Edits to a minibinder against a molybdopterin synthase subunit

The target was the molybdopterin synthase sulfur carrier subunit from a Chloroflexota bacterium.

Target sequence: MPTLHVPNSLLQLADGETKFILRGETLREVFEDLIKVCPKLAAAIITPDGLRTELAVALDGSILDSTGLLESVKEDAEIYLVPPIGGGSQRDH

Starting binder sequence: DVTLKDLQEAASGISKEAVVRLIFHIGKGGSFEEFVEKYNVPPSERERYRRFFNAFRIFYFGEDPQ

In silico complex, binder last:
């Protein structure tokens, strides 16, 4: 099951839990499971439009923003909340 | 305290690939010295990488590493 690591500044919203072991095969599904498990923390991370714009996710050797919510998540994935990195480096193919 | 904006600023000048390597290395409990050796970080880049390393640790764990 994927593990979401909670940054220190959000621990109060997580009732002191430093990590959550969650269910889901995609990043979206993992965050939907977080809504069920810890809605206060989820509210600080996601909106109806996806991941909050000041946030990104480090997952599986990549950094994903709201456009990556459908990415597959490995069974033992480690998930970190980070700021957007290279946010101005949109890949225009 | 280190904010998301502070952490983003600390990542300035570091490639996205290197930032990701730093994050997951820190998450596994690796030291900065181990990171430098593992990835052959050039001496000219080490101060910038250390600043991010320390900022991320404070952001996630809330402890000043010193």
């Amino acid at each position: 099951m994927p593990t979401l690591h909670v940054p220190n500044s959000l621990l109060q919203l997580a009732d002191g839990e430093t990590k959550f072991i969650l269910r889901g095969e995609t990043l979206r599904e993992v965050f939907e499971d977080l809504i069920k498990v810890c809605p206060k923390l989820a509210a600080a991370i996601i909106t109806p439009d996806g991941l909050r714009t000041e946030l990104a996710v480090a997952l599986d050797g990549s950094i994903l923003d709201s456009t990556g919510l459908l990415e597959s998540v490995k069974e033992d994935a480690e998930i970190y909340l980070v700021p957007p990195i290279g946010g101005g480096s949109q890949r225009d193919h | 305290d280190v904010t998301l904006k502070d952490l983003q600023e600390a990542a300035s000048g570091i490639s996205k690939e290197a930032v990701v390597r730093l994050i997951f290395h820190i998450g596994k409990g690796g030291s900065f010295e181990e990171f430098v050796e593992k990835y052959n970080v050039p001496p000219s880049e080490r101060e910038r990488y250390r600043r991010f390393f320390n900022a991320f640790r404070i952001f996630y764990f809330g402890e000043d590493p010193q």

All structures and outcomes here are predictions from a structural model, plausible but never measured.

The first candidate changed Gly62 to Ala in a binder loop, where the glycine grazed the target's Asn8. Predicted affinity held steady. The added methyl group rested against Asn8, apparently too small a contact to matter, and the starting design remained the incumbent.

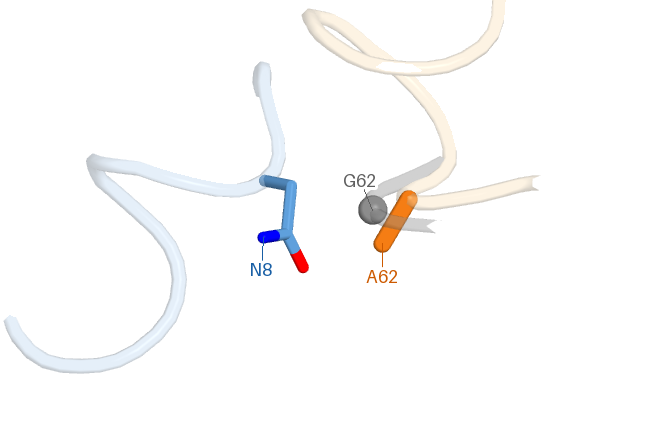
Gly62 to Ala beside the target's Asn8, with the old side chain gray, the new one orange and target residues blue. The close-ups each come from a single predicted structure, whose polar contacts are dashed; the text counts only contacts that most of the models share.

In the binder's fourth helix, Tyr60 was changed to Gln. The tyrosine had lain against the target's His5, Val6, Pro7 and Tyr80 and hydrogen-bonded to the backbone of His5 and Leu81. This candidate ranked higher and became the incumbent. Glutamine kept the Tyr80 contact and a backbone-to-backbone hydrogen bond with the target's Asn8, and formed a new bond to the Val6 backbone. A slimmer, neutral amide probably suited this stretch of exposed backbone better than a rigid ring.

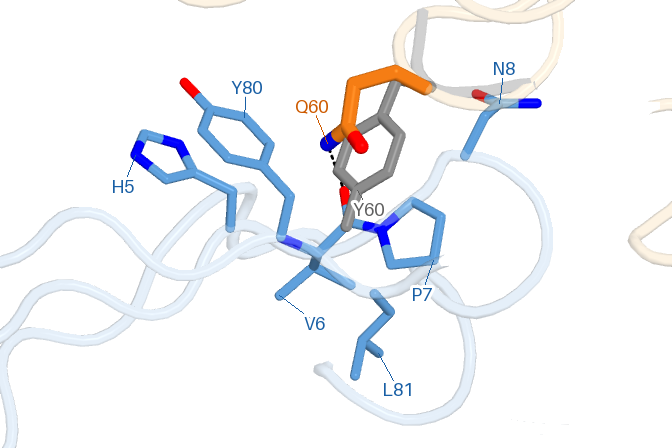
Tyr60 to Gln among the target's His5, Val6, Pro7, Asn8, Tyr80 and Leu81.

The binder's new Gln60, with its bonds to Val6 and Asn8, was then changed to Arg. Predicted affinity fell sharply, so glutamine stayed. Arginine kept both bonds and added others to the target's His5 and Thr18 backbone, but left Tyr80. Its length and charge may have been hard to accommodate, a cost the extra hydrogen bonds did not repay.

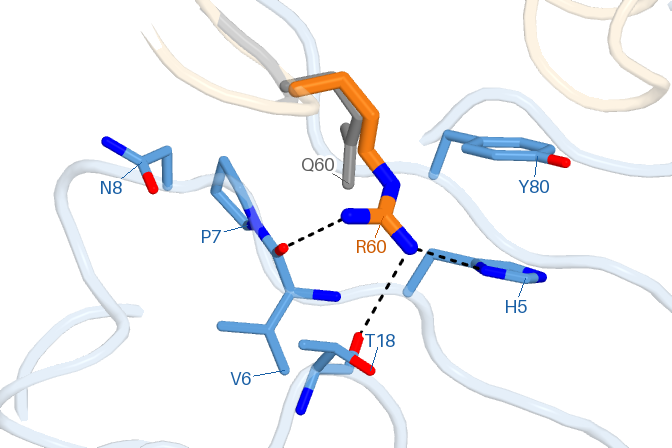
Gln60 to Arg with the target's His5, Val6, Asn8, Thr18 and Tyr80.

Gly27 to Met altered a residue of the binder's second helix that only brushed the target's Tyr80. The result was expected to be a much weaker binder and was dropped. Methionine reached Tyr80, but the binder's Gln60 lost that ring and its Ile23 lost the target's Ala58, while other contacts formed. The added bulk probably pushed the interface out of its earlier fit.

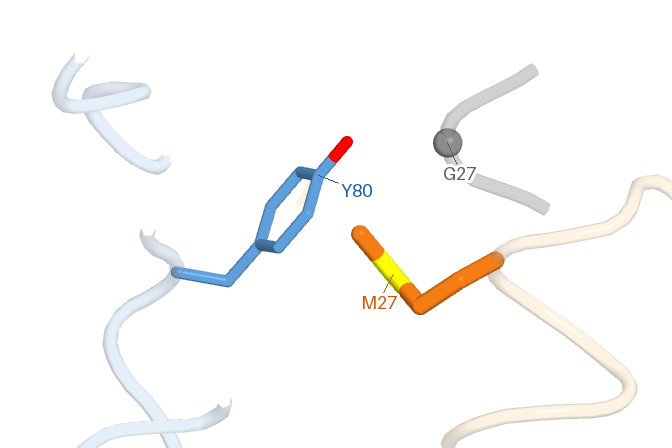
Gly27 to Met next to the target's Tyr80.

In the first helix, the binder's Gln8 was changed to Arg. Glutamine had touched the target's Pro83 and hydrogen-bonded to the Pro84 backbone. The ranking was essentially unchanged, and the incumbent stood. Arginine kept the Pro83 contact without the bond, suggesting that the bond contributed little.

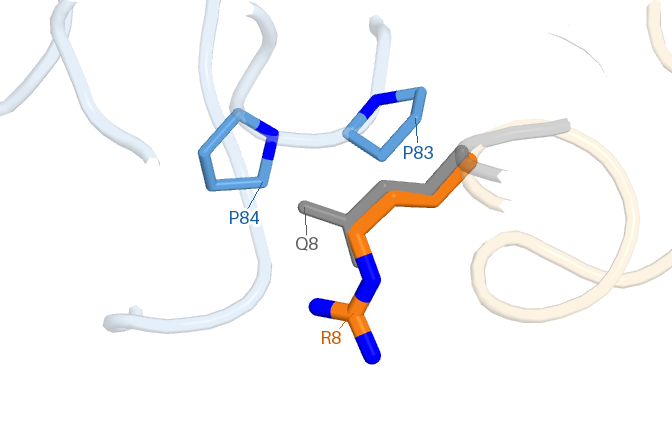
Gln8 to Arg beside the target's Pro83 and Pro84.

Val19 to Gln replaced a second-helix residue that sat against the target's Ile85. This candidate ranked far lower and was set aside. Glutamine still reached Ile85, but a polar amide is a poor partner for a hydrocarbon side chain, and it likely lost water there without gaining a hydrogen bond.

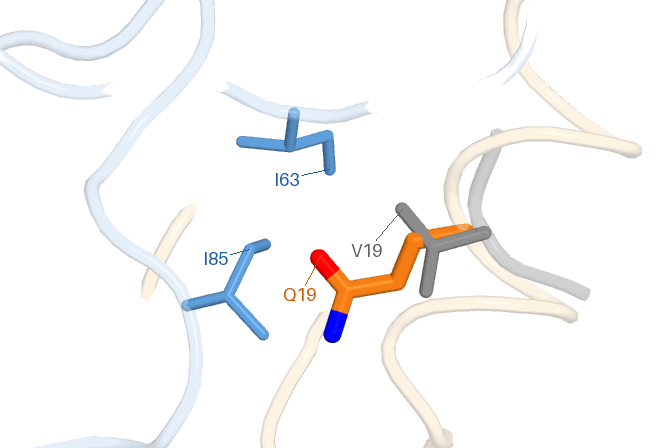
Val19 to Gln near the target's Ile63 and Ile85.

Further along that helix, Phe24 was changed to Lys. The ring had covered the target's Ala58, Leu59, Glu78 and Tyr80. Predicted affinity barely moved, and the edit was not kept. Lysine made no lasting contact with the target, so the ring's broad footprint was apparently dispensable.

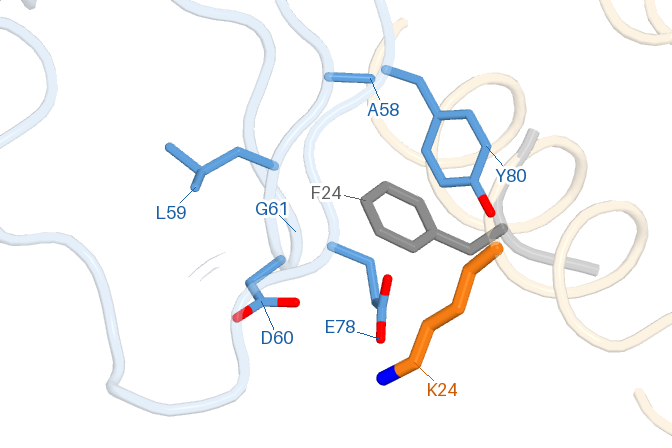
Phe24 to Lys near the target's Ala58, Leu59, Glu78 and Tyr80.

The binder's Phe59, which leaned on the target's Pro7 and shared a backbone hydrogen bond with Asn8, was changed to Val. The candidate was expected to be a weaker binder and was discarded. The backbone bond survived, but the Pro7 contact vanished, and the binder's Leu4 slipped from the target's Leu55 and Val82. Aromatic rings stack well against proline, and valine was probably too short to substitute.

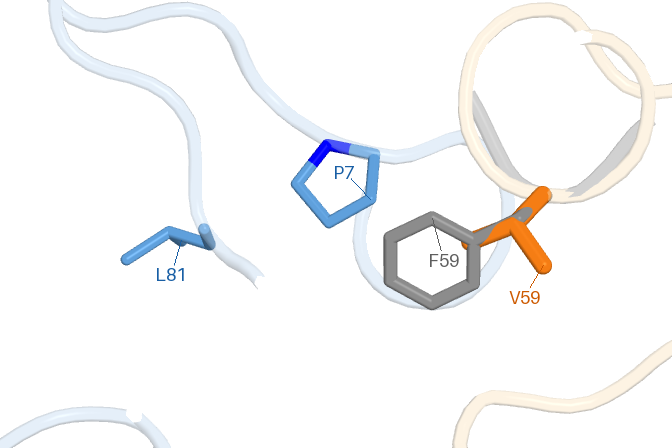
Phe59 to Val with the target's Pro7 and Leu81.

One candidate combined Leu4 to Phe, Val20 to Ala and Phe24 to Met. On the target, the leucine had touched Leu55, Val82 and Pro83, the valine Gly61, Ser62 and Ile63, and the phenylalanine the patch around Ala58. Predicted affinity rose, and all three edits entered the incumbent. Phe4 extended its reach to the target's Pro7 and Leu10, Ala20 kept the valine's partners, and Met24 gave up Glu78. The binder's Ala11 also met the target's Ile85. Fuller coverage of a nonpolar patch by Phe4 is a plausible cause, although no edit was isolated.

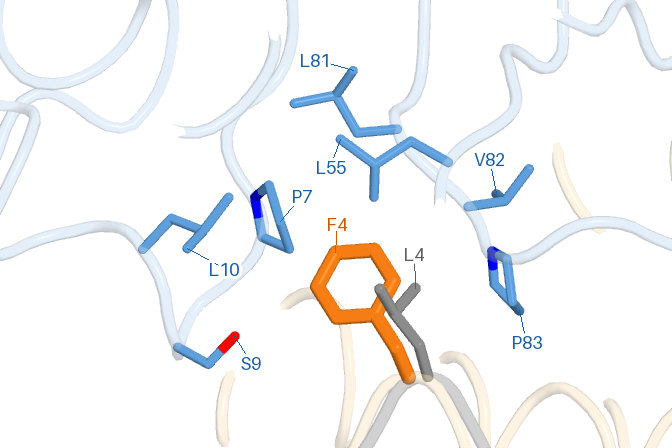
Leu4 to Phe among the target's Pro7, Leu10, Leu55, Val82 and Pro83.

Phe4 to Gln, Ala11 to Val and Phe59 to Met came next, changing the binder's contacts with that nonpolar patch, Ile85 and Pro7, respectively. The candidate ranked far lower and was rejected. Gln4 retained only Pro83, Met59 traded Pro7 for Pro83, and Val11 stayed on Ile85. The binder's Gln8 and Lys16 lost contacts too. Removing both rings from around Pro7 may have loosened the interface.

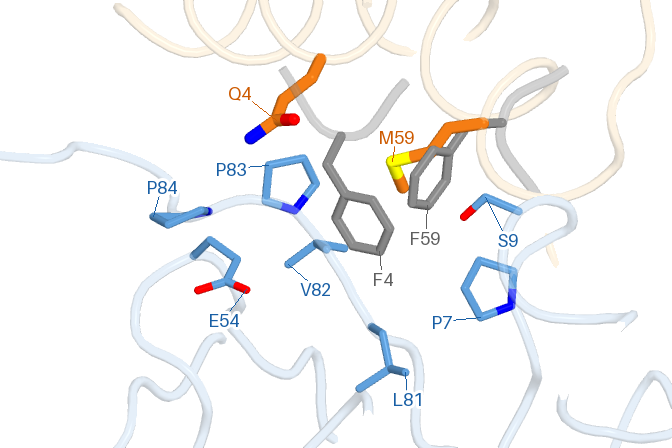
Phe4 to Gln and Phe59 to Met near the target's Pro7, Val82 and Pro83.

Asp1 to Ser, Glu45 to Lys and Glu63 to Leu changed binder residues that had no persistent target contact. This combination was expected to be a stronger binder and became the incumbent. The new residues made no lasting contact either, so contacts did not explain the gain. Shedding negative charge might have helped against a target that is acidic overall.

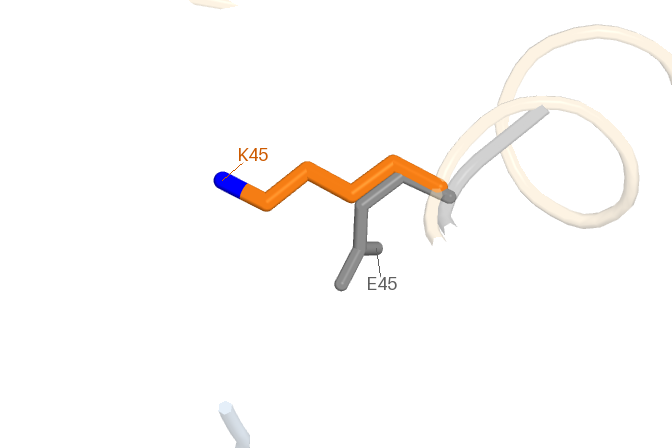
Glu45 to Lys, with no target residue close enough to be drawn.

Ser15 to Phe changed a binder loop residue with no regular partner on the target. The two designs ranked about level, and serine was retained. The ring found the target's His93, at the end of a probably flexible tail where a contact may be worth little.

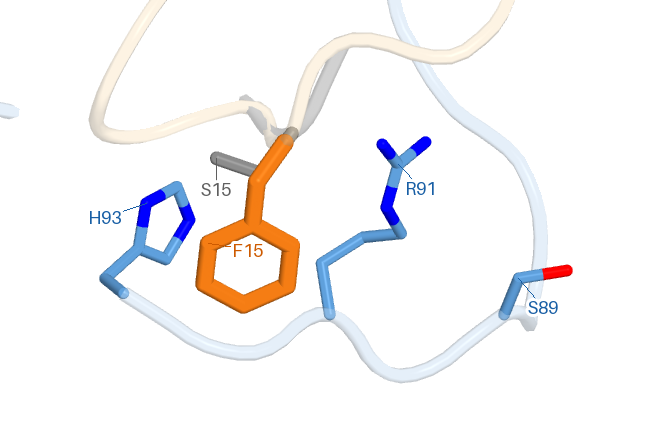
Ser15 to Phe near the target's Ser89, Arg91 and His93.

Another candidate carried Gln8 to Arg, Ile58 to Val and Gln60 to Met. On the target, Gln8 had engaged Pro83 and Pro84, Ile58 had skimmed Asn8, and Gln60 had bonded to Val6 while touching Pro7 and Tyr80. Predicted affinity fell, and the incumbent stayed. Arg8 and Val58 preserved the earlier contacts, while Met60 lay along the target from His5 to Pro7 without the Val6 bond. Since Arg8 alone had been neutral in an earlier design, that missing bond was a reasonable suspect.

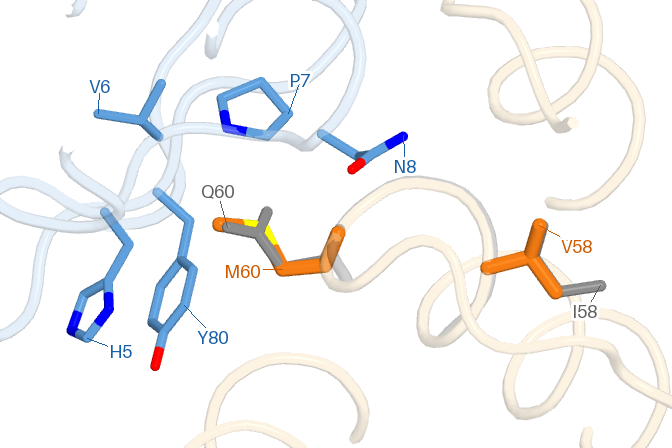
Gln60 to Met and Ile58 to Val beside the target's His5, Val6, Pro7, Asn8 and Tyr80.

Arg48, a fourth-helix residue that did not reliably reach the target, was changed to Ser. Predicted affinity stayed about the same, and the edit was not adopted. Serine also stayed clear of the target, and the lost positive charge seemed unimportant here.

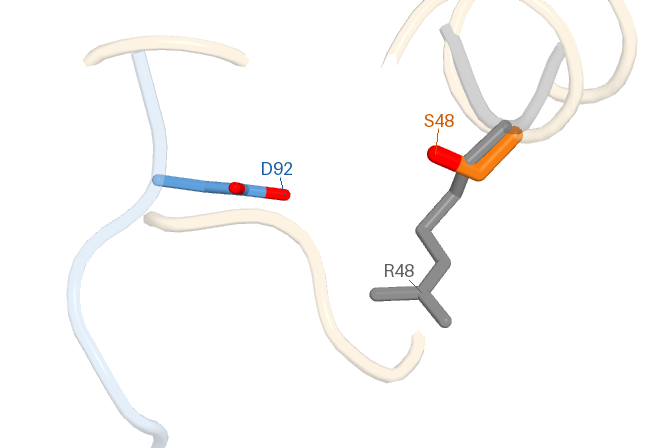
Arg48 to Ser with the target's Asp92.

Ile23 to Thr, Gln60 to Asn and Phe61 to Tyr were tried together. The isoleucine had met the target's Ala58 and Tyr80, the glutamine Val6, Pro7, Asn8 and Tyr80, and the phenylalanine, faintly, Asn8. The candidate ranked lower and was not kept. Thr23 and Tyr61 kept the same partners, but Asn60 held only the backbone bond to Asn8, and the binder's Phe56 lost its contact with Tyr80. Asparagine, one carbon shorter than glutamine, probably could not reach Val6, though the more polar Thr23 may share the blame.

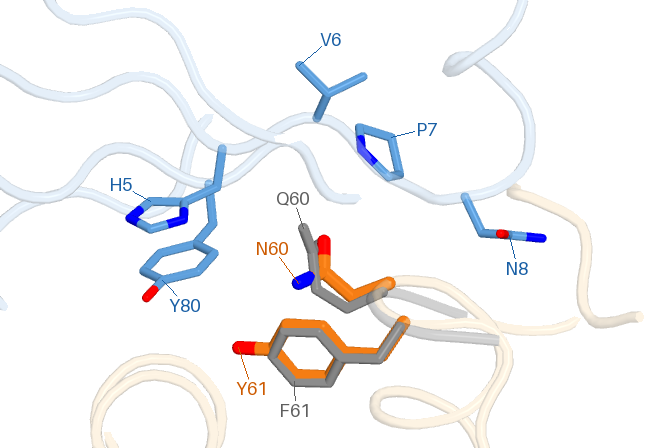
Gln60 to Asn and Phe61 to Tyr near the target's Val6, Pro7, Asn8 and Tyr80.

Phe4 to Met, Ile14 to Met and Ala20 to Val altered the binder's ring on the nonpolar patch, a loop residue grazing the target's Ile85, and the methyl against Gly61 to Ile63. A weaker binder was expected, so the incumbent remained. Met4 missed the target's Pro7 and Leu10, as leucine had, Met14 lost Ile85, and Val20 matched alanine's contacts. This supported a role for the Phe4 ring without proving it.

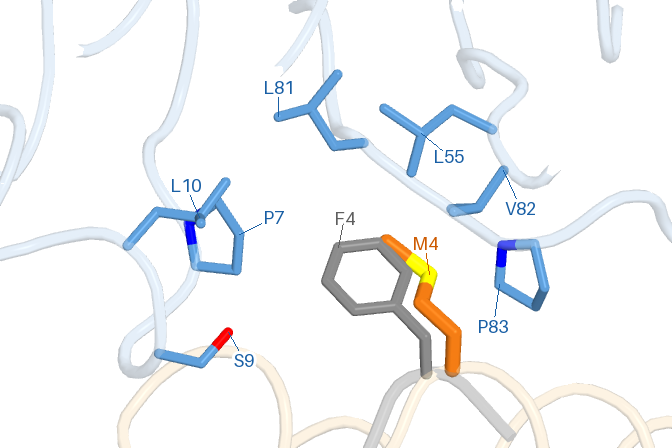
Phe4 to Met among the target's Pro7, Leu10, Leu55, Val82 and Pro83.

Ala11 to Asp, Ala20 to Lys and Phe56 to Asn replaced binder residues facing the target's Ile85, Gly61 to Ile63, and Tyr80, respectively. Predicted affinity fell steeply, and the edits were discarded. The model could not place this binder with confidence, so no new contacts could be read. Putting charged or polar groups at three nonpolar positions probably disrupted the binding face.

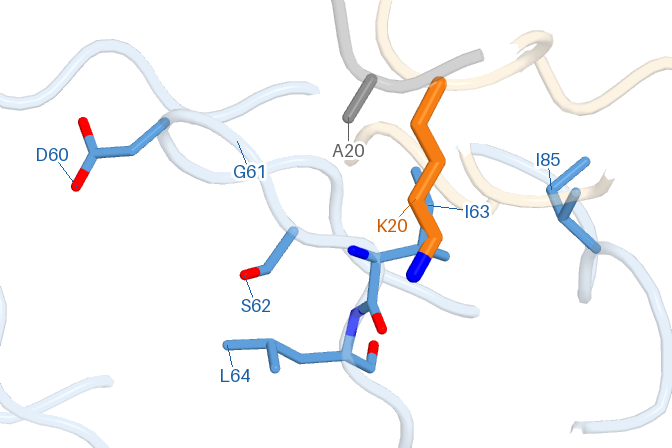
Ala20 to Lys, laid onto the incumbent's pose, near the target's Asp60, Gly61, Ser62 and Ile63.

Lys16 to Val, Val19 to Tyr and Phe59 to Gln formed a further candidate. The lysine had touched the target's Ile63 and Ile85, the valine Ile85, and the phenylalanine Pro7. It ranked far below the incumbent, which stayed. Val16 lost Ile63, Tyr19 spread to Ile63 and Val82 and bonded to the Pro83 backbone, and Gln59 exchanged Pro7 for hydrogen bonds with Ser9. The binder's Ala11, Ala20 and Met24 each lost a partner, suggesting that the bulky tyrosine or the missing Phe59 ring shifted the fit.

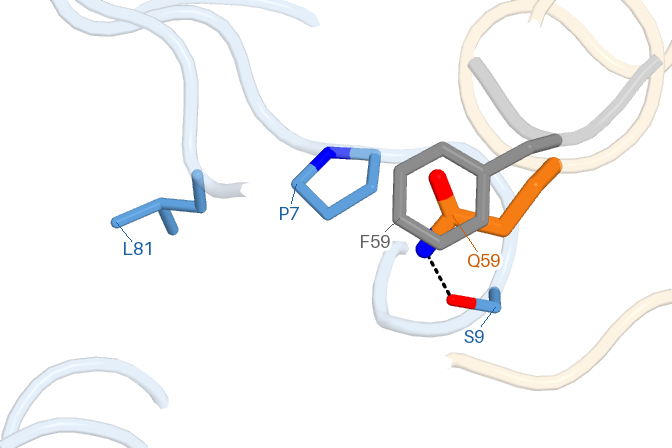
Phe59 to Gln with the target's Pro7, Ser9 and Leu81.

Phe4 to Met, Phe59 to Leu and Gln60 to Ser changed three binder residues that all touched the target's Pro7, the glutamine also bonding to Val6 and Asn8. The candidate was expected to be a far weaker binder and was rejected. Met4 reached Pro7 and Leu81 but lost Leu10 and Leu55, the binder's Leu59 left Pro7, and Ser60 formed neither hydrogen bond. The combined losses likely undid the grip on this segment.

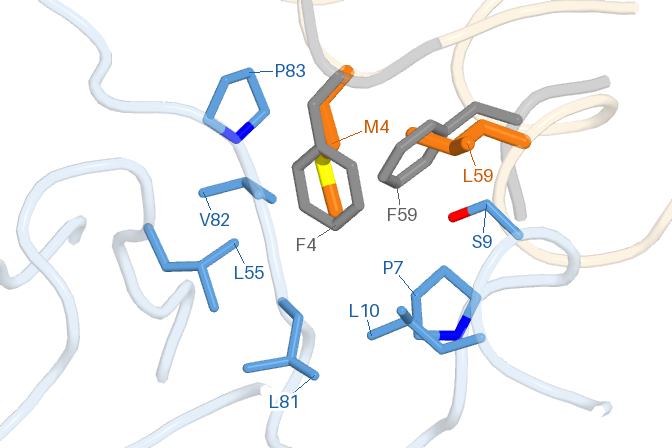
Phe4 to Met and Phe59 to Leu near the target's Pro7, Leu10, Leu55, Val82 and Pro83.

The best design carried Asp1 to Ser, Leu4 to Phe, Val20 to Ala, Phe24 to Met, Glu45 to Lys, Tyr60 to Gln and Glu63 to Leu. It ranked far higher than the starting design, and its interface was predicted with confidence.

Final binder sequence: SVTFKDLQEAASGISKEAVARLIMHIGKGGSFEEFVEKYNVPPSKRERYRRFFNAFRIFQFGLDPQ

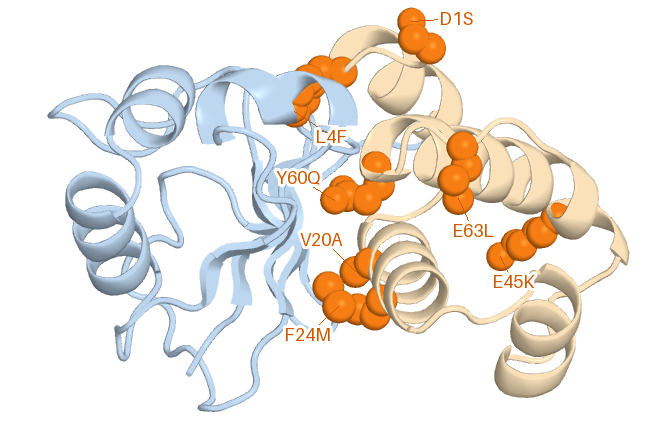
The final complex, with the target pale blue, the binder pale orange and the side chains that differ from the start as orange spheres.

The predictions favored a binder that covered the target's nonpolar surface and bonded to its backbone at Val6 and Asn8. Binder position 60 did best with glutamine, neutral and long enough to reach Val6. Position 59 favored phenylalanine against the target's Pro7, and position 19 valine against Ile85. On evidence from combined edits, position 4 favored phenylalanine spanning the target's Pro7, Leu10, Leu55, Val82 and Pro83, positions 11 and 20 suited alanine, and positions 23 and 56 suited nonpolar side chains beside Tyr80. Binder positions 8 and 24 were tolerant, and fewer acidic residues away from the interface may have helped. The predictions disfavored bulk at position 27, arginine at 60, polar groups against Ile85, and new hydrogen bonds gained at the expense of a close nonpolar fit.